# Designing a minibinder for an aconitase swivel domain protein

The target is the aconitase A/isopropylmalate dehydratase small subunit swivel domain-containing protein from Thermoplasmatales.

Target sequence: MNNINGRVWIFGDDINTDLMYPQICYTLPQEEKPYHAMEANRPGWAGMVRKGDIIIGGRNFGTGSSRPAADNLKNLGIVCVIAESINGLFLRNAVNSGLPALEIHGISGIAREGDTIVIDFVNSIIKNARTEEMINFKPLPAFLMEIIENGGIINILKNKGMLGKPL

Starting minibinder: MEVRVILTEDEFLDFQDELILALMDREEVNLEEDLLKLPGAYLGVKDEDGEPAIASAIILHEDGTIEFVFEV

Folding the sequences together gives this model.
Amino acid sequence: MNNINGRVWIFGDDINTDLMYPQICYTLPQEEKPYHAMEANRPGWAGMVRKGDIIIGGRNFGTGSSRPAADNLKNLGIVCVIAESINGLFLRNAVNSGLPALEIHGISGIAREGDTIVIDFVNSIIKNARTEEMINFKPLPAFLMEIIENGGIINILKNKGMLGKPL
Amino acid sequence: MEVRVILTEDEFLDFQDELILALMDREEVNLEEDLLKLPGAYLGVKDEDGEPAIASAIILHEDGTIEFVFEV
Repeated sequence: MNNINGRVWIFGDDINTDLMYPQICYTLPQEEKPYHAMEANRPGWAGMVRKGDIIIGGRNFGTGSSRPAADNLKNLGIVCVIAESINGLFLRNAVNSGLPALEIHGISGIAREGDTIVIDFVNSIIKNARTEEMINFKPLPAFLMEIIENGGIINILKNKGMLGKPL
Repeated sequence: MEVRVILTEDEFLDFQDELILALMDREEVNLEEDLLKLPGAYLGVKDEDGEPAIASAIILHEDGTIEFVFEV
């Protein structure tokens, strides 16, 4: 997977799927859903996001019920989520959405909001472009990275020609 | 004989999560080979030998539902 360079947004602990995919999103057209992400936590944040931005969260990122939360963040333009710890349901949701989600202890200490970080997936290193501080991370298993790189399980099945159309 | 299983969008979200969980429980993952049998295993469709059936088609419908076709 290629390096990711992006501007970071700092969030706290316990960012749940209801915050990432608010209930109103169930009633909205797909193109409108992303602009409601995080509204209850950080009003107006979605309007400030640019394509290529990165989220850094605290502990328990992605708790809560099953929702298409990772798709919502990806469609807004987020290219990676990093957190002190990540709920397993959200991790799997992100993998299947083609959104890298990295659990990195100590990540909160290496970046401030607005910093640019560089994520090197080959060497499993994150570097803060401003401070040049680096932190190593434990890579995701290779098969999870393959799913992410293909944009999810359905896209892998499409590439094998297993998806048909109704007659 | 064809067996068809249709999932709603919400059921498909849960299905995808369960497939990733199943892959994560394996000691070694061959993604291509493992994905072929996992839908049958999760959806409870077996071939004539009692093994998880392999989907012959997966159809994405315009209404957002997903249909799996198994030849058993």

Nothing here is measured: all structures and binding effects are computational predictions.

1. Does predicted binding drop with Ile20Phe? Prediction: no, it holds steady. On the binder's first helix, the ring keeps isoleucine's contacts with target Arg92 and Val95 but trades Asn96 and Ile153 for Leu144. The exchange appears even, so the starting design remains the incumbent, our best so far.

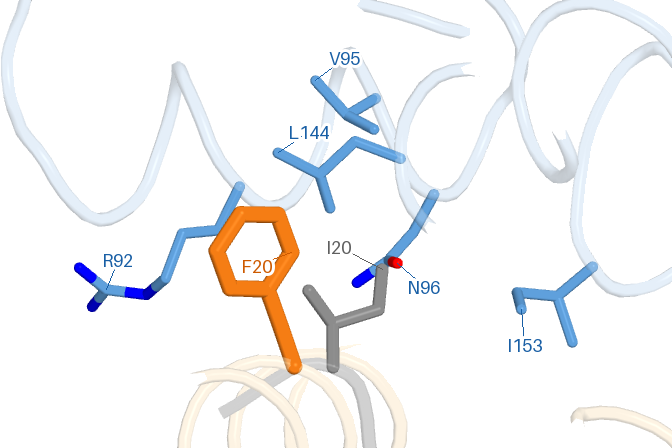
Ile20Phe by target Arg92, Val95, Asn96, Leu144 and Ile153, with the old side chain gray, the new one orange and the target blue. Only one of the repeated predictions is pictured each time, with dashes for its possible hydrogen bonds; a bond that most other predictions lack is treated as absent in the text.

2. Is Leu36Phe a downgrade from the incumbent? Prediction: no, an upgrade. Leucine on the second helix touches target Met162, while phenylalanine also reaches Leu157, and binder Ile66 picks up target Ile154. The larger ring probably covers this hydrophobic patch more fully. Phe36 is carried forward.

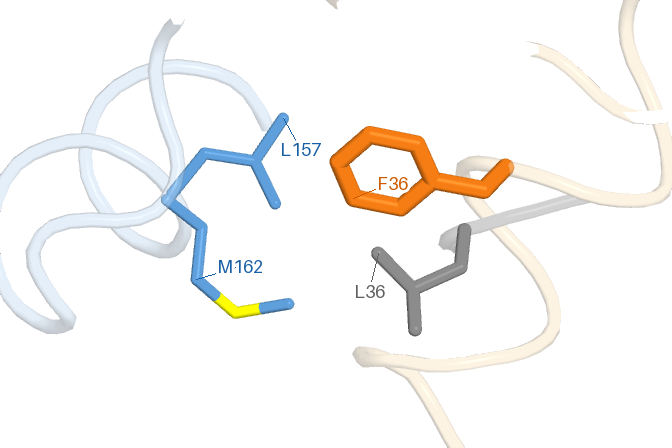
Leu36Phe with target Leu157 and Met162.

3. Where does Glu67Asp stand against the incumbent? Prediction: level with it. Neither acid makes lasting contact with the target from the binder's third strand, so shortening the side chain probably matters little. Glu67 stays.

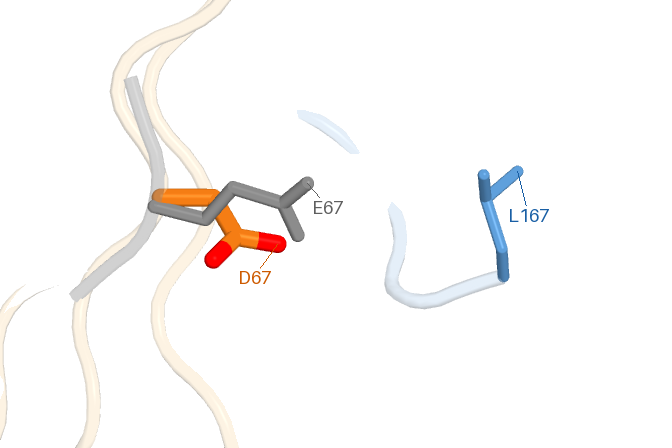
Glu67Asp with target Leu167.

4. Does Leu35Arg reduce modelled affinity? Prediction: yes, sharply. Leucine on the second helix rests against target Ile153 and Leu157. Arginine keeps Leu157 but swaps Ile153 for Lys160, and binder Ile58 loses its backbone hydrogen bond to target Gly164. A positive charge between hydrophobic residues and a lysine is the likely problem. Leu35 stays.

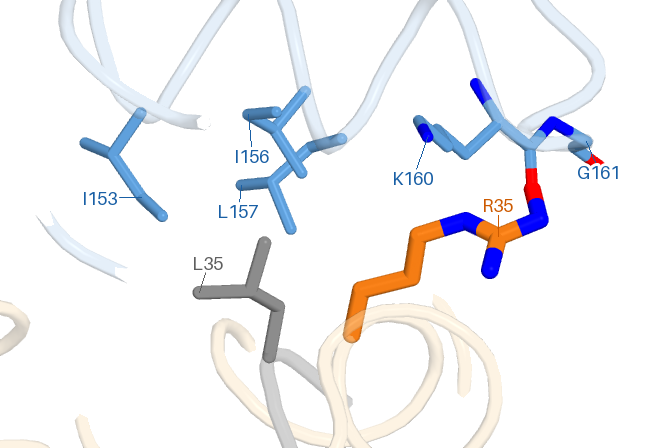
Leu35Arg among target Ile153, Ile156, Leu157, Lys160 and Gly161.

5. Does Leu21Glu + Val29Ile strengthen, weaken or preserve binding? Prediction: it preserves it. Position 21 on the first helix still leans on target Arg92, though the new acid forms no salt bridge, and loop position 29 still meets target Phe143. With the contacts unchanged, there is no evident gain, and neither substitution is kept.

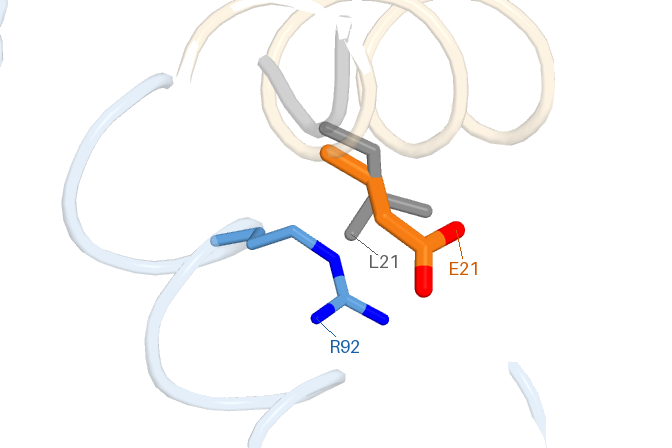
Leu21Glu with target Arg92.

6. Does Leu31Asn + Leu60Val bind more tightly or more loosely than the incumbent? Prediction: much more loosely. Leu31 on the second helix covers target Phe143, Glu146 and Ile147, and the polar asparagine lets go of them all. On the second strand, Leu60 only grazes the target, as does valine. The binder shifts, and lost packing at 31 is the likelier cause, though the pairing prevents a firm verdict. Both are discarded.

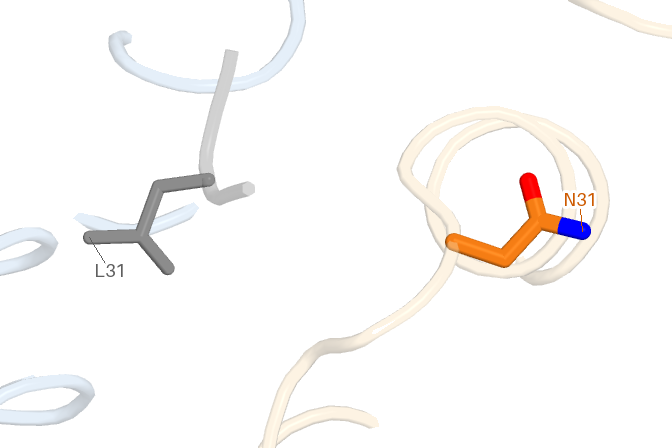
Leu31Asn, with the old binder overlaid on the new pose and no target residue near enough to draw.

7. Does predicted binding drop with Glu32Asp + Ile58Val? Prediction: yes, steeply. On the second helix, aspartate retains the salt bridge to target Lys160 but loses glutamate's packing against Lys160 and Met162. On the second strand, valine trades target Leu157 for Leu163 and adds a backbone hydrogen bond to Met162. Both side chains are shorter, so lost reach could explain the drop, with either to blame. The incumbent stays.

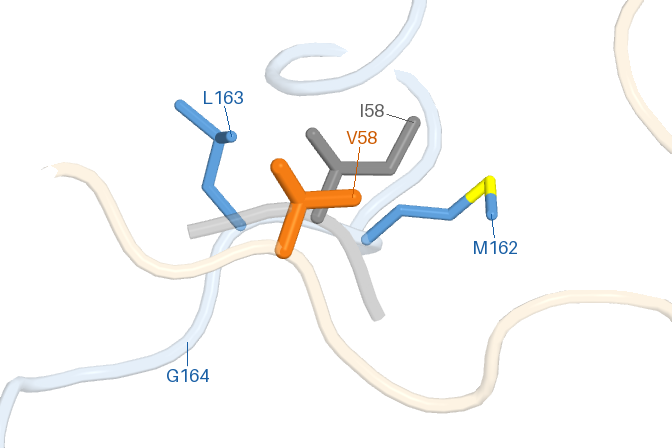
Ile58Val by target Met162, Leu163 and Gly164, with the old binder overlaid on the new pose.

8. Should Ile6Thr + Ser56Glu count as a downgrade? Prediction: no, an upgrade. Position 6 on the first strand has no stable target contact either way, while Glu56 on the second strand reaches target Pro166, which serine does not. The binder resettles, with its Asp10 and Asp14 forming salt bridges to target Arg67 and its Phe12 meeting target Leu157. These distant gains may outweigh some lost packing, but neither substitution can be credited alone. Both are carried forward.

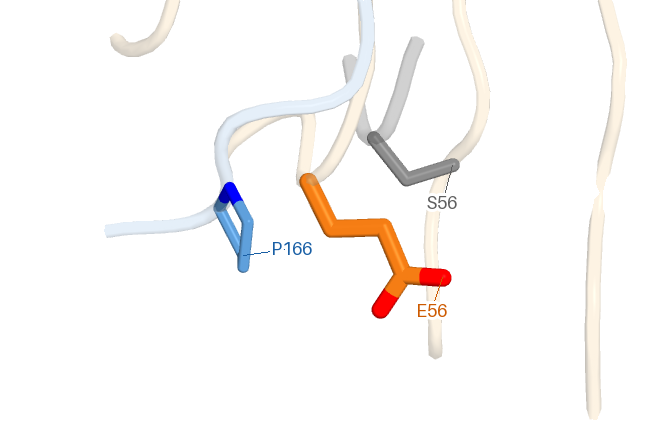
Ser56Glu with target Pro166.

9. Where does Glu9Gln + Leu60Met stand against the incumbent? Prediction: behind it. Glu9 on the first helix brushes target Ile154, and glutamine loses that touch. Met60 exchanges target Lys158 for Ile154 and Leu163. Those hydrophobic partners suit methionine, but the pose moves and binder Asp10 and Leu13 leave target Arg67, which may cost more. Neither substitution is kept.

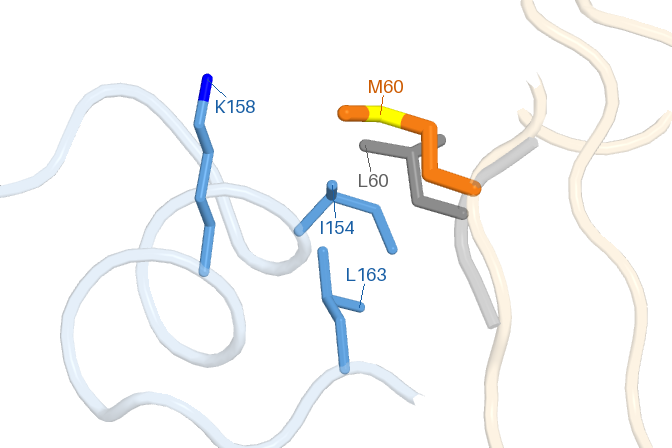
Leu60Met with target Ile154, Lys158 and Leu163.

10. Does Leu23Met + Glu56Gln reduce modelled affinity? Prediction: yes, it does. Methionine on the first helix meets target Phe143 just as leucine does, but Gln56 loses target Pro166. The binder shifts, and its Asp10 and Asp14 both release target Arg67. That suggests the charge at 56 influences the pose, although Met23 could also be responsible. The incumbent stays.

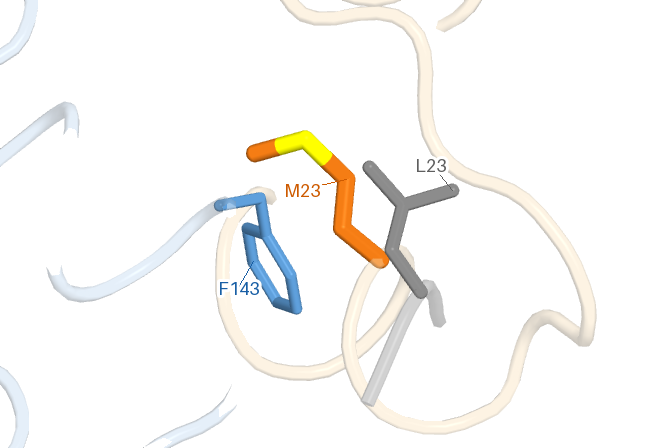
Leu23Met with target Phe143.

11. Does Asp10Glu strengthen, weaken or preserve binding? Prediction: it weakens it greatly. Aspartate on the first helix pairs with target Arg67, whereas glutamate finds no lasting partner. The pose changes, and binder Gln16 loses its hydrogen bond to target Asn96. Since the charge is the same, side-chain length seems to matter here. Asp10 stays.

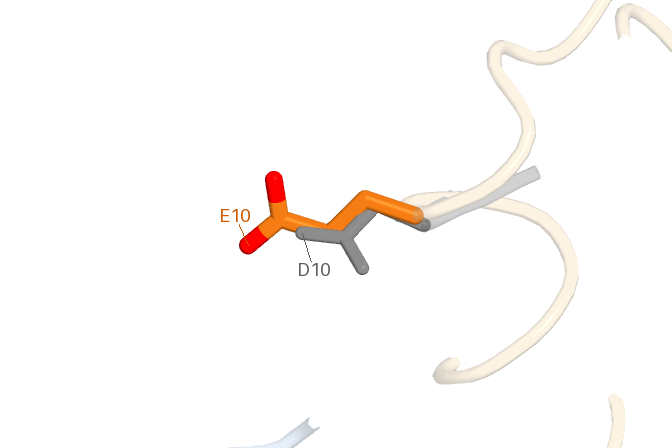
Asp10Glu, with the old binder overlaid on the new pose and no target residue close enough to show.

12. Does Ala57Thr bind more tightly or more loosely? Prediction: more loosely. Alanine on the second strand sits against target Gly164, which threonine only skims, and the bridge from binder Asp10 to target Arg67 disappears. A branched side chain may fit poorly so close to the target's backbone. Ala57 stays.

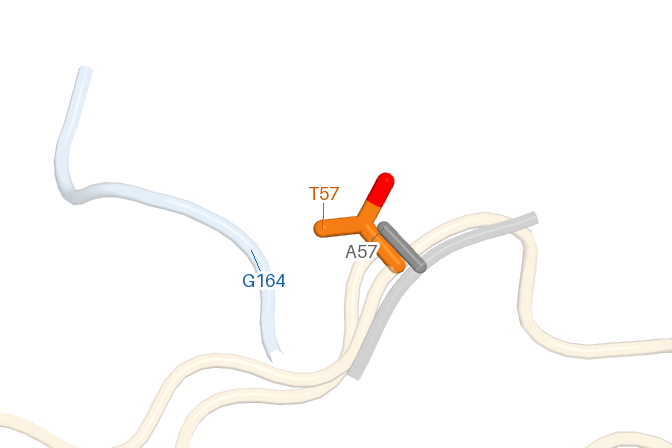
Ala57Thr with target Gly164.

13. Does predicted binding drop with Gln16Lys + Ile54Asn? Prediction: yes, it drops. Gln16 on the first helix hydrogen-bonds to target Asn96 and touches Ile153, while lysine merely rests against Asn96. Loop position 54 has no steady target contact in either form. The binder moves and loses its Asp10 and Asp14 bridges to target Arg67. Lysine is the more obvious suspect, but this mutant cannot separate the two. Neither is kept.

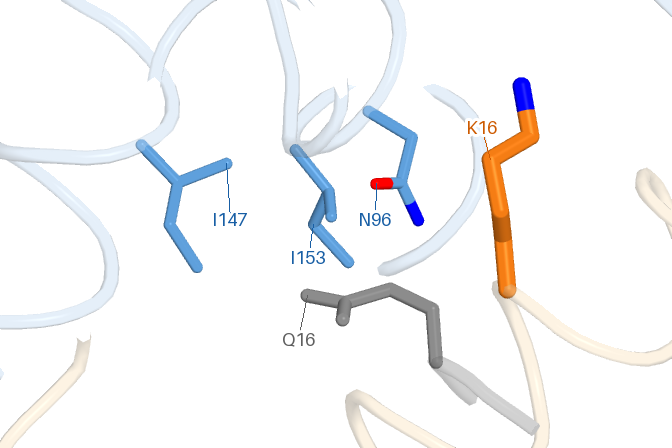
Gln16Lys with target Asn96, Ile147 and Ile153.

14. Is Glu56Gln + Ile58Asp a downgrade? Prediction: yes, a large one. Gln56 exchanges target Pro166 for a backbone hydrogen bond to Gly164. Asp58 keeps isoleucine's contact with target Leu163 and adds a salt bridge to Lys158. Yet the pose shifts, pulling binder Phe12 off target Ile153 and Leu157. A charge in these hydrophobic surroundings may be costly, though Gln56 has also appeared in another weaker mutant. Both are discarded.

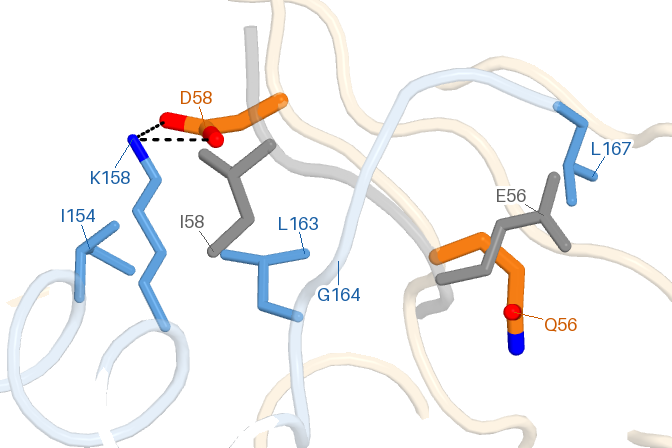
Ile58Asp and Glu56Gln by target Ile154, Lys158, Leu163, Gly164 and Leu167, with the old binder overlaid on the new pose.

15. Where does Phe36Ile stand against the incumbent? Prediction: far behind it. In the incumbent's current pose, the ring only brushes target Lys165 and Leu167. Isoleucine meets target Lys160 instead, and the shifted binder loses the hold of Asp10 and Phe12 on the target. The ring's light contacts hardly explain so large a loss, but isoleucine, which branches near the backbone, may suit this helix poorly. Phe36 stays.

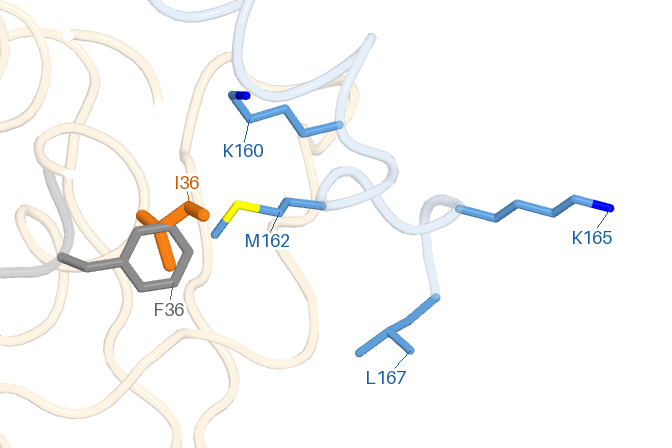
Phe36Ile with target Lys160, Met162, Lys165 and Leu167.

16. Does Gln16Lys alone reduce modelled affinity? Prediction: yes, severely. Lysine touches target Asn96 and makes a backbone hydrogen bond to it, but gives up glutamine's contact with Ile153. The binder shifts, again costing Asp10 and Phe12 their target contacts. Lysine is thus enough to do harm, perhaps because a long, positive side chain is unwelcome on a helix facing target Arg67 and Arg92. The incumbent stays.

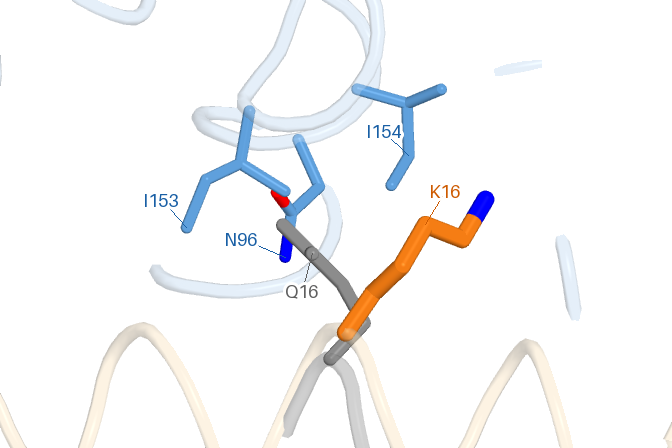
Gln16Lys by target Asn96, Ile153 and Ile154, with the old binder overlaid on the new pose.

17. Does Gln16Ala strengthen, weaken or preserve binding? Prediction: it strengthens it. Alanine keeps the contact with target Ile153, and a backbone hydrogen bond to Asn96 replaces glutamine's hydrogen bond. Binder Leu13 gains target Ile154, while binder Asp17 moves its salt bridge from target Arg92 to Arg67. The glutamine side chain appears dispensable, and a small residue may let the helix settle better. Ala16 is carried forward.

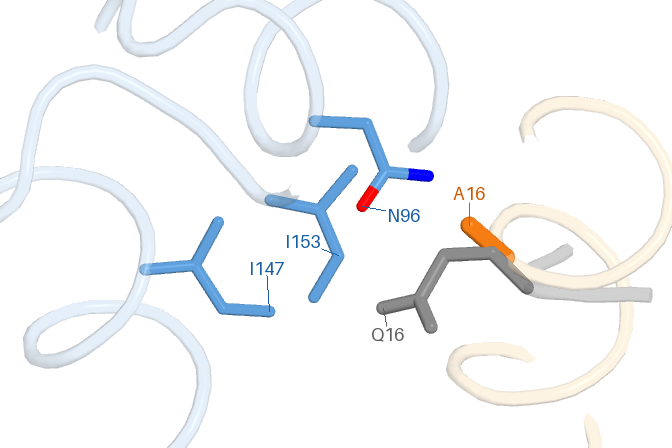
Gln16Ala with target Asn96, Ile147 and Ile153.

18. Does Glu56Lys + Ile58Met bind more tightly or more loosely? Prediction: more loosely. Glu56 now has no lasting target contact, and neither does lysine. Met58 keeps target Leu157 and adds a backbone hydrogen bond to Gly164. However, binder Asp10 and Asp17 lose target Arg67, with Asp17 returning to Arg92. Reversing a charge may disfavor the pose, but the local contacts do not explain the loss. Neither is kept.

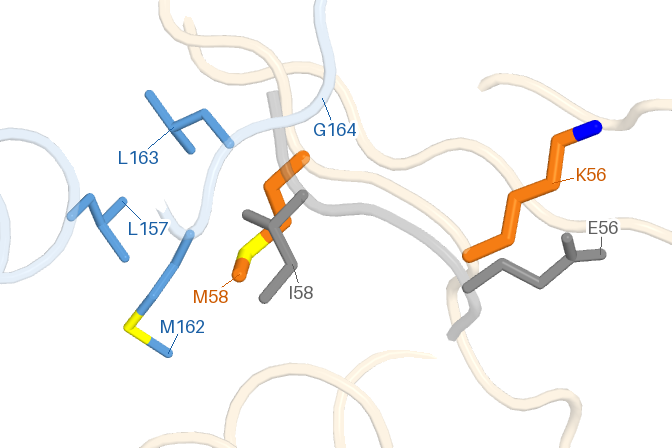
Ile58Met and Glu56Lys with target Leu157, Met162, Leu163 and Gly164.

The best design is mutant 17, which carries Ile6Thr + Gln16Ala + Leu36Phe + Ser56Glu. It is predicted to bind far better than the starting design, with a confidently modelled interface.

Final minibinder: MEVRVTLTEDEFLDFADELILALMDREEVNLEEDLFKLPGAYLGVKDEDGEPAIAEAIILHEDGTIEFVFEV

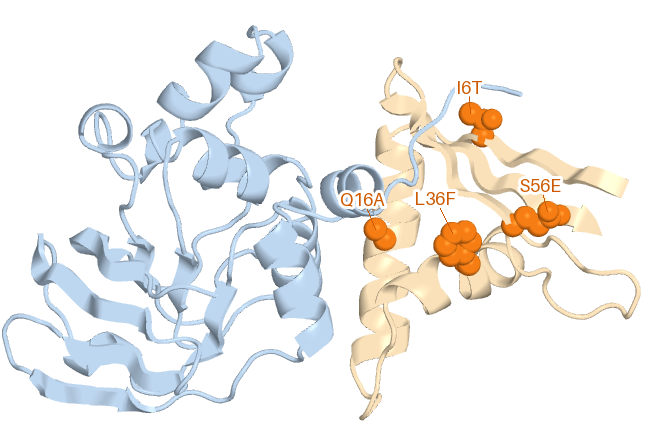
The final complex, with the target pale blue, the binder pale orange and side chains that differ from the start as orange spheres.

For this target, the predictions favor acids beside a broad hydrophobic face. Binder Asp10, Asp14 and Asp17 gather around target Arg67, and position 10 prefers aspartate to glutamate. Position 16, by target Asn96 and Ile153, does best with a small alanine.

Nonpolar side chains carry most of the rest. Binder Phe12 and Leu13 cover the region around target Ile154, Ile58 and Ile66 meet Leu157, and Ile20, Leu23, Met24, Val29 and Leu31 spread across the patch formed by Phe143, Leu144 and Ile147. Beside target Met162, phenylalanine is the preferred residue at binder position 36. Binder Thr6 and Glu56 are favored as a pair, although neither holds a steady target contact in the final model.

The computed results argue against lysine at 16, arginine at 35, isoleucine at 36 and threonine at 57. Less certainly, since these changes come in pairs, they also discourage polar residues at 31 or 58, shorter ones at 32 or 58, and removing the acid at 56. A new local contact is a poor bargain in these models when the first helix loses its hold on target Arg67.